# Nanobody substitutions against a DUF1905 domain-containing protein

The target was a DUF1905 domain-containing protein from Actinomycetes, or possibly one domain of it.

Target sequence: MAEKSALQFDARLRVAPEAASWTVFDVPGSRAFFGTGRPVRVTGTIDDQPVAITLMPIGNGAHVGPVKAATRAALGKAAGDLVRVRLNGPVA

Starting nanobody sequence: QVQLVESGGGVVQPGRSLRLSCAASGFTNYPYIMGWYRQAPGKQRELVASIILIDGDTNYADSVKGRFTISRDNSKNTMYLQMNSLKPEDTAVYYCATYGFEEDRLTIYWGQGTQVTVSS

Backbone model:
């Protein structure tokens, strides 16, 4: 639906050396979707857990999204685990 | 040019505390992540703690959780590492690091390092 310009996908969490060893999910194609290679502040869910995070560019048209320890604890998940990511689209 | 200047290192006895500081300057855009890494002789450089500056969220190595605290002062572009209950295995050169934005990717910048020695 037009007002639901959002990304929804499954991702395997990983530790990202390129992002200070944070646990992250990859958002491939995100530069095209958001229209920018810069950091992007988004809201959404990870396995239905609400999050507000900043996507960090990794230089190949993609971003990574950090998943803080409190969110991982609430999900019972760690690097190597699959999560379902929903990111709300850009707001005006 | 980006400059990171660490201070606060020294020689202390086990169980004591030290506070490291990292003064950052020379950025055209403020860094996105700041962190502390350490390198002991013969070992690879490892993350100790990091903080995402916009969110304030922190990440710690398991070996320092509950003993070390990363913090920052936004008004002074200064990051700190409070190191409590120091152990001999904490002996290392500690490096301040920042992750800035360059060419659509995070680029890491390193300080010169400050020595921390924990010994009886």
């Amino acid at each position: 639906m037009a007002e639901k310009s959002a990304l929804q996908f499954d991702a395997r969490l990983r530790v990202a050396p390129e992002a200070a060893s944070w646990t992250v999910f990859d958002v491939p194609g995100s530069r095209a979707f958001f229209g920018t290679g810069r950091p992007v502040r988004v809201t959404g869910t990870i396995d239905d857990q609400p999050v507000a995070i900043t996507l960090m560019p990794i230089g190949n048209g993609a971003h990574v999204g950090p998943v803080k320890a409190a969110t991982r604890a609430a999900l019972g998940k760690a690097a190597g685990d699959l999560v379902r990511v929903r990111l709300n689209g850009p707001v005006a | 040019q980006v400059q990171l200047v660490e201070s606060g290192g020294g020689v202390v006895q086990p169980g004591r505390s030290l506070r490291l500081s990292c003064a950052a300057s020379g950025f055209t855009n403020y860094p996105y992540i700041m962190g502390w890494y350490r390198q002991a002789p013969g070992k690879q450089r490892e993350l100790v703690a990091s903080i995402i500056l916009i969110d304030g969220d922190t990440n710690y190595a398991d070996s320092v959780k509950g003993r070390f605290t990363i913090s920052r002062d936004n008004s002074k572009n200064t990051m700190y590492l409070q190191m409590n209950s120091l152990k001999p295995e904490d002996t290392a050169v500690y490096y301040c690091a920042t992750y800035g934005f360059e060419e659509d990717r995070l680029t890491i910048y390193w300080g010169q390092g400050t020595q921390v020695t924990v010994s009886s």

All structures and binding outcomes described here were predicted by computation, and none was measured.

## CDR3 and the target's A19 to W22 stretch

The first variant changed the binder's F to Y at position 101, in CDR3, and ranked higher than the starting design. F101 had rested against target G37, R38, P39 and P57. Tyrosine, which adds a hydroxyl to the ring, lay against target M56 and P57 and hydrogen-bonded to the E18 backbone. Binder E103 also gained a salt bridge to target R31 and contacts with G37, while binder Y32 left target P39. The new polar contacts may have helped, and Y101 was kept.

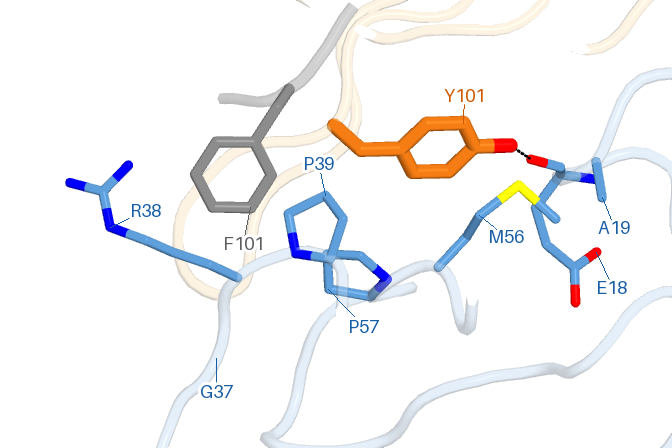
F to Y at position 101, with the old side chain in gray, the new one in orange and target residues including E18, M56 and P57 in blue. Throughout, dashed lines are the polar contacts of just the one model drawn; the text follows the consensus of the predictions, so the two can differ.

Substituting N to W at position 59, in CDR2, caused a large predicted loss against the best design so far. N59 had touched target W22 and hydrogen-bonded to the S21 backbone. The variant could not be placed reliably on the target, so it was only an inference that this site needed the small polar amide.

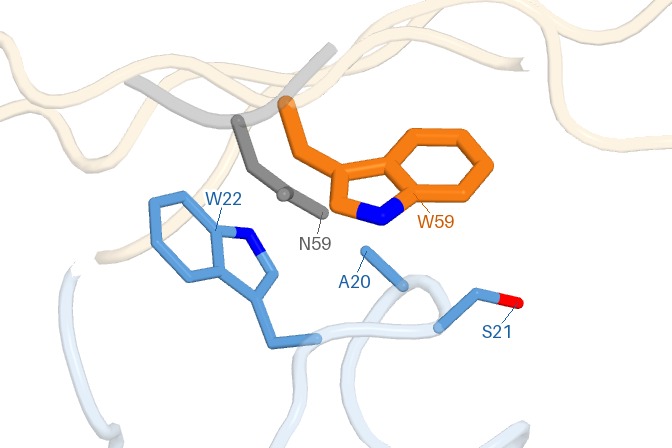
N to W at position 59, beside target A20, S21 and W22.

With I to L at position 33, in CDR1, predicted affinity increased. Isoleucine had contacted target A19 and M56, and leucine, which branches farther from the backbone, reached A20 as well. Neighboring binder Y32 gained packing against target P39 and P57 and a hydrogen bond to the P57 backbone. This closer fit apparently outweighed the contacts lost by binder Y101 with target E18 and M56, and by binder E103 with target R31. L33 was carried forward.

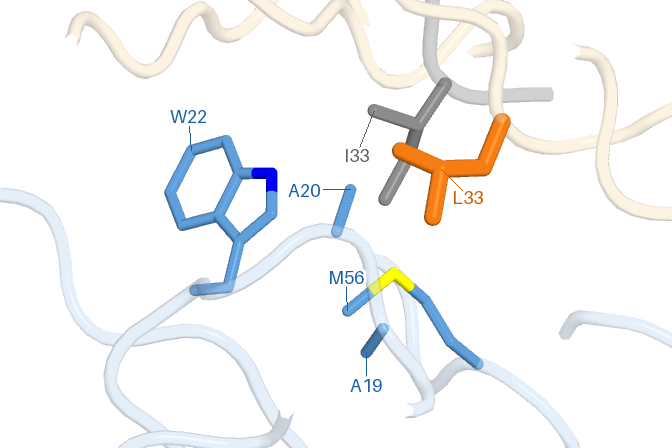
I to L at position 33, among target A19, A20, W22 and M56.

The next variant combined S to W at position 50 with Y to T at position 101, and it ranked far lower. Binder S50 had hydrogen-bonded to target W22, while Y101 had lain against target G37 and P57. No dependable pose emerged. Crowding at the first site or removal of the ring at the second could have been responsible.

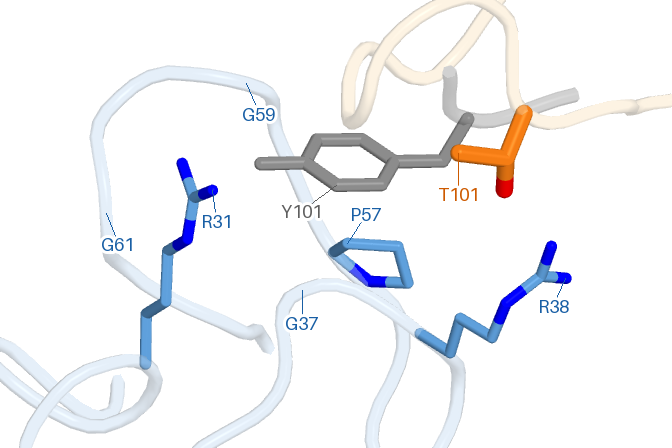
Y to T at position 101, with target residues including G37, R38 and P57.

## Around target P57 and W22

Changing Y to S at position 32 produced a variant that underperformed in silico. The tyrosine had covered target P39, M56 and P57 and bonded to the P57 backbone, whereas serine only grazed P39 and M56. Binder I52 and D55 also lost contacts, and gains at binder D104 and L106 did not compensate. Serine was probably too small for this nonpolar patch.

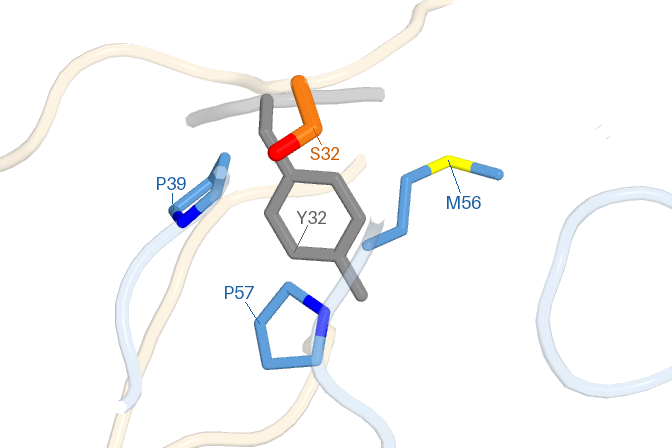
Y to S at position 32, facing target P39, M56 and P57.

Predicted affinity decreased with D to L at position 57. Leucine preserved the packing against target W22 but could not replace the aspartate's salt bridge to target K68. The charge therefore seemed to contribute something that a hydrophobic side chain of similar shape could not.

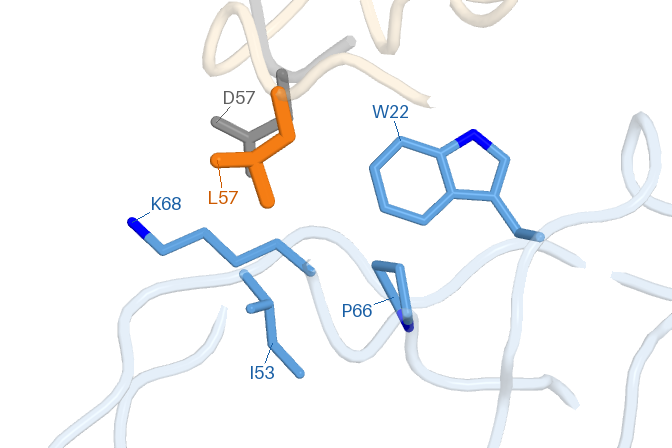
D to L at position 57, near target W22, I53, P66 and K68.

Pairing S to F at position 50 with N to M at position 59 gave a large predicted loss. Binder S50 had hydrogen-bonded to target W22, and N59 had touched that residue while bonding to the target's A20 backbone. The variant had no trustworthy pose. Both substitutions replaced small polar groups with larger nonpolar ones, and their effects could not be separated.

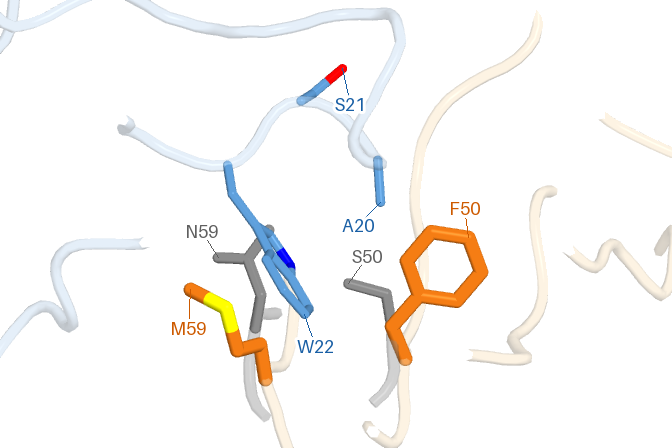
S to F at position 50 and N to M at position 59, beside target A20, S21 and W22.

## The CDR3 tyrosines and CDR2 near target T54

A variant carrying Y to E at position 101 ranked lower. In place of the ring's packing against target G37 and P57, glutamate engaged target R38 through a salt bridge, packing and a backbone hydrogen bond. Binder D104 and L106 gained backbone bonds to the target, but Y32 lost its bond to target P57. A new charge pair was apparently a poor trade for the aromatic ring.

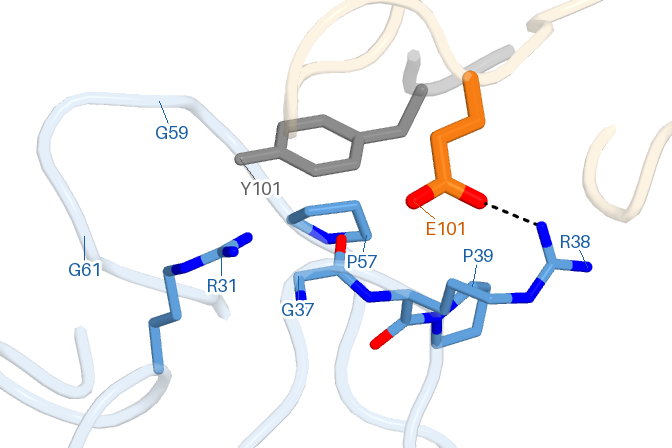
Y to E at position 101, with target residues including G37, R38 and P57.

Predicted affinity decreased sharply after Y to A at position 99. The tyrosine had leaned on target A20, and with alanine the binder found no reliable placement. So modest a contact hardly explained the size of the loss, although the ring may also have supported the shape of CDR3.

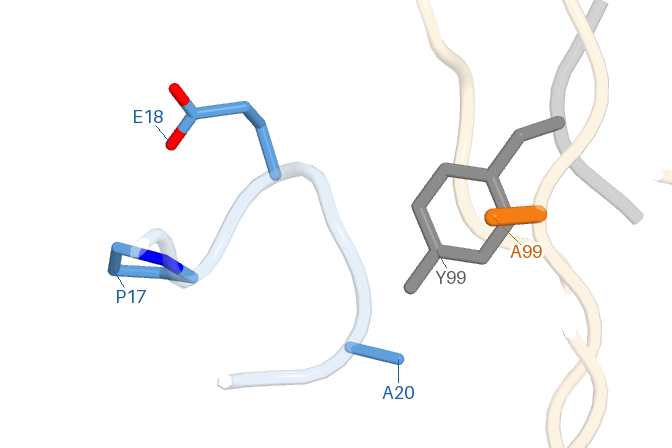
Y to A at position 99, near target P17, E18 and A20.

In CDR2, I to E at position 54 brought a predicted loss. Isoleucine had packed against target T54, and glutamate hydrogen-bonded to it instead. Drawing a charged group out of water is costly, and the new bond may not have repaid both that cost and the lost packing.

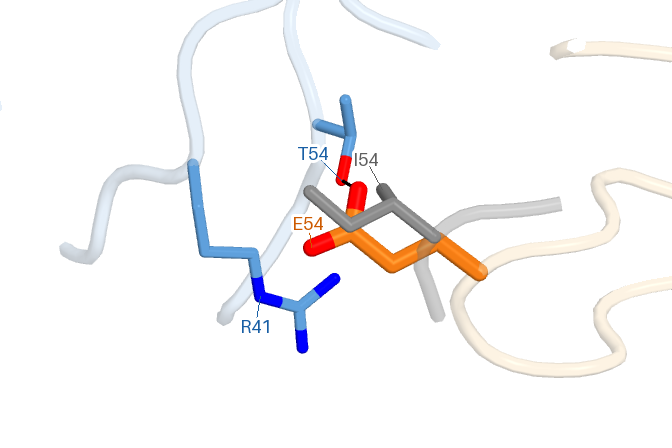
I to E at binder position 54, beside target R41 and T54.

## The binder's loops from target R38 to W22

The variant with N to F at position 29, in CDR1, outperformed the best design so far in silico. Asparagine had only brushed target R38, and phenylalanine made no lasting contact with the target, so the contacts did not explain the gain. F29 was retained alongside L33 and Y101.

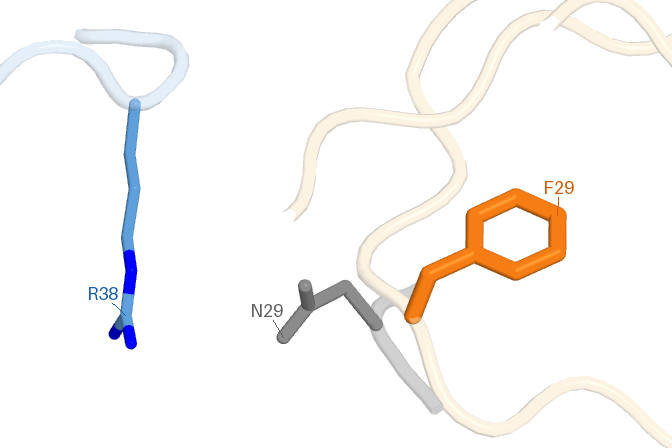
N to F at position 29, shown with target R38.

Substituting Y to F at position 32 left the ranking essentially unchanged. Phenylalanine still covered target P39, M56 and P57, though it lacked the hydrogen bond to the P57 backbone. Read together with the serine variant, this suggested that the ring mattered more than its hydroxyl. Binder Y32 stayed.

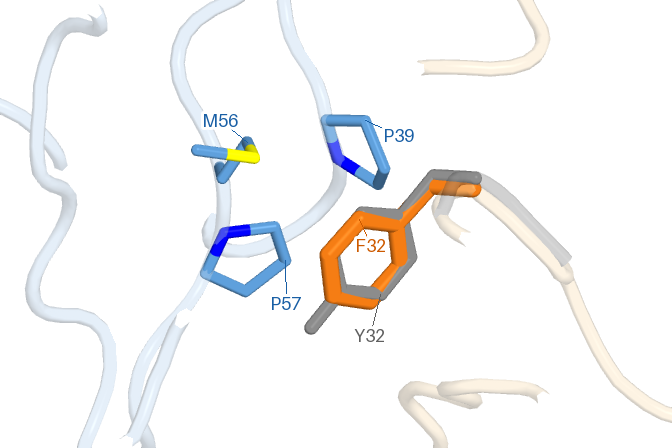
Y to F at position 32, facing target P39, M56 and P57.

With N to I at position 59, the design ranked far lower. Isoleucine still touched target W22, but its side chain could not make asparagine's hydrogen bonds to the backbone of target A20 and S21. Binder I52 also lost contact with target T54, and easing the like-charge approach of binder K65 to target R72 did not compensate. Every variant replacing N59 had fared poorly, which pointed to those hydrogen bonds as important.

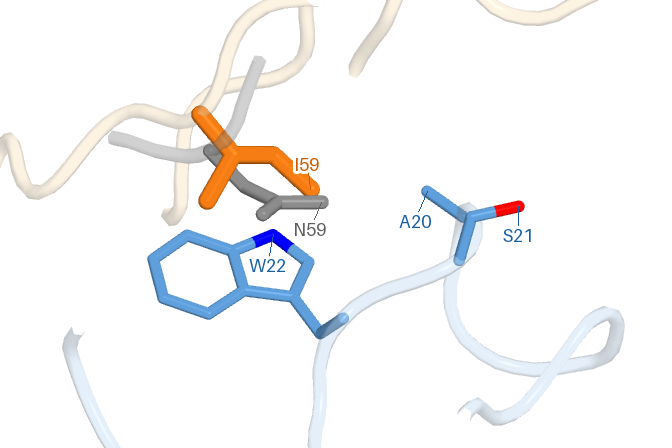
N to I at position 59, beside target A20, S21 and W22.

Predicted affinity held roughly steady after Y to V at position 30. Tyrosine had packed against target R38 and hydrogen-bonded to it, while valine made no persistent contact. Those interactions appeared dispensable, but with no gain the substitution was not adopted.

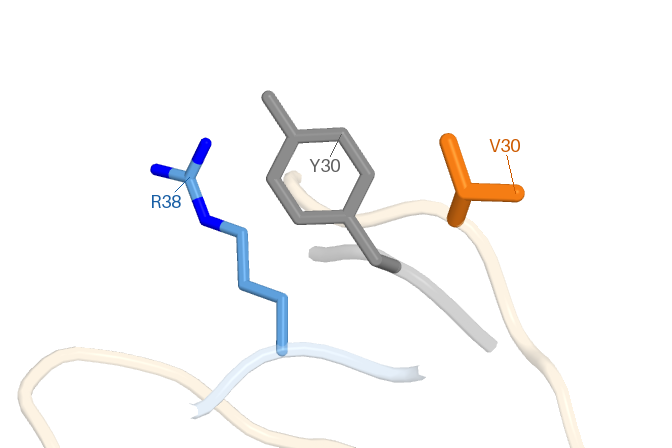
Y to V at position 30, shown with target R38.

A large predicted loss followed Y to D at position 101. Tyrosine had contacted target G37, R38 and P57. Aspartate formed a salt bridge with R38, bonded to it through the binder's backbone and touched target P39, while binder D55 lost its bond to the target's T54 backbone. As with glutamate, charge did not seem to replace ring packing, and the shorter acid fared especially poorly.

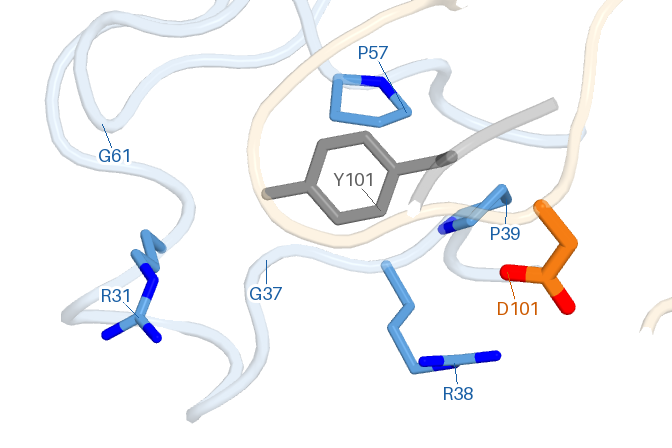
Y to D at position 101, with target residues including G37, R38, P39 and P57.

Another variant joined L to W at position 33 with D to N at position 57 and greatly underperformed in silico. Binder L33 had fitted against target A19, A20 and M56, and D57 had touched target W22 and paired with K68. The modelled pose was too uncertain to interpret. Excess bulk, the missing charge or both might have been the cause.

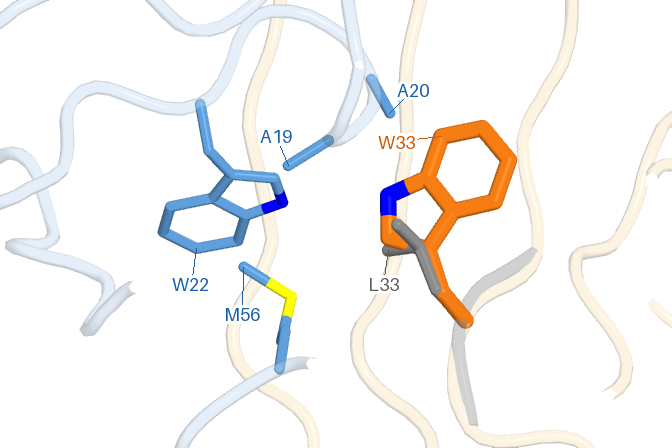
L to W at position 33, laid onto the earlier design's pose among target A19, A20, W22 and M56.

## Around target R31, I58 and R38

Lengthening the side chain from D to E at position 104 made no appreciable difference to the ranking. Both acids formed a salt bridge with target R31, whose flexible side chain could presumably accommodate either reach. Binder D104 remained.

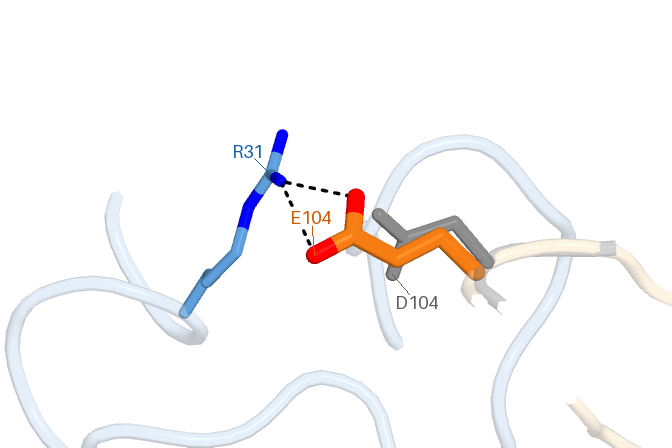
D to E at position 104, beside target R31.

Together, R to K at position 105 and L to V at position 106 yielded a predicted gain. Neither arginine nor lysine held a stable contact with the target. Leucine had packed against target I58, and the smaller valine touched both P57 and I58. A snugger fit was plausible, but neither substitution was tested alone, so neither could take the credit. Both were kept.

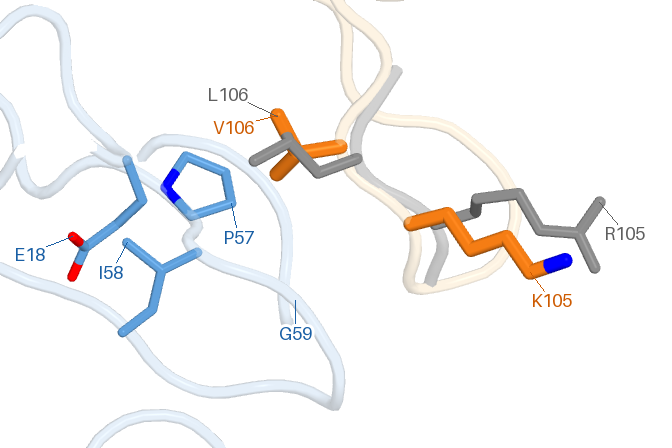
R to K at position 105 and L to V at position 106, with target E18, P57, I58 and G59.

The variant with Y to D at position 30 ranked about level with the best design so far. Tyrosine by then only skimmed target R38, whereas aspartate formed a salt bridge with it. As with valine, altering this contact seemed to matter little, and binder Y30 was left in place.

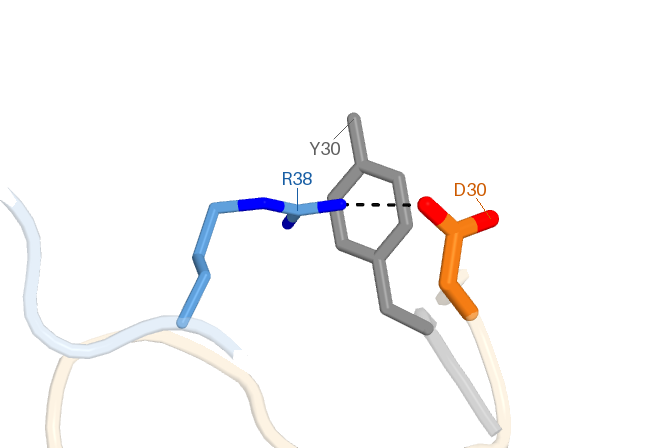
Y to D at position 30, shown with target R38.

## The whole interface

The best design overall ranked far higher than the start and had a confidently predicted interface. It carried N to F at position 29, I to L at position 33, F to Y at position 101, R to K at position 105 and L to V at position 106.

Final nanobody sequence: QVQLVESGGGVVQPGRSLRLSCAASGFTFYPYLMGWYRQAPGKQRELVASIILIDGDTNYADSVKGRFTISRDNSKNTMYLQMNSLKPEDTAVYYCATYGYEEDKVTIYWGQGTQVTVSS

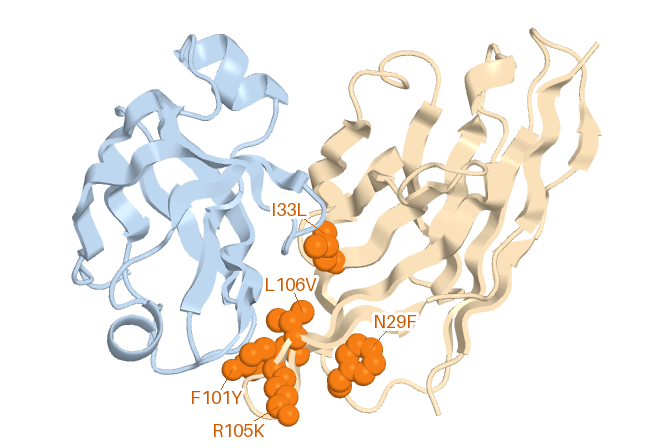
The final complex, with the target in pale blue, the binder in pale orange and the side chains that differ from the start as orange spheres.

The predictions favored aromatic and medium-sized hydrophobic side chains over the target's A19, A20, P39, M56 and P57. On the binder, that meant a ring at position 32, leucine at 33 and tyrosines at 99 and 101. V106 was favored jointly with K105, and F29 for reasons the contacts did not reveal.

Around target W22, the predictions favored polar binder residues: asparagine at 59 to bond with the target's backbone, and aspartate at 57 to pair with target K68. Serine at 50 probably belonged with them, although it was never changed alone. Isoleucine was preferred to glutamate at binder position 54, either acid served at 104, and position 30 tolerated both replacements.

The changes to avoid were removing the rings at binder positions 32, 99 or 101, putting nonpolar side chains at 57 or 59, and trading packing for an acid at 54 or 101, even when the model showed a new hydrogen bond or salt bridge.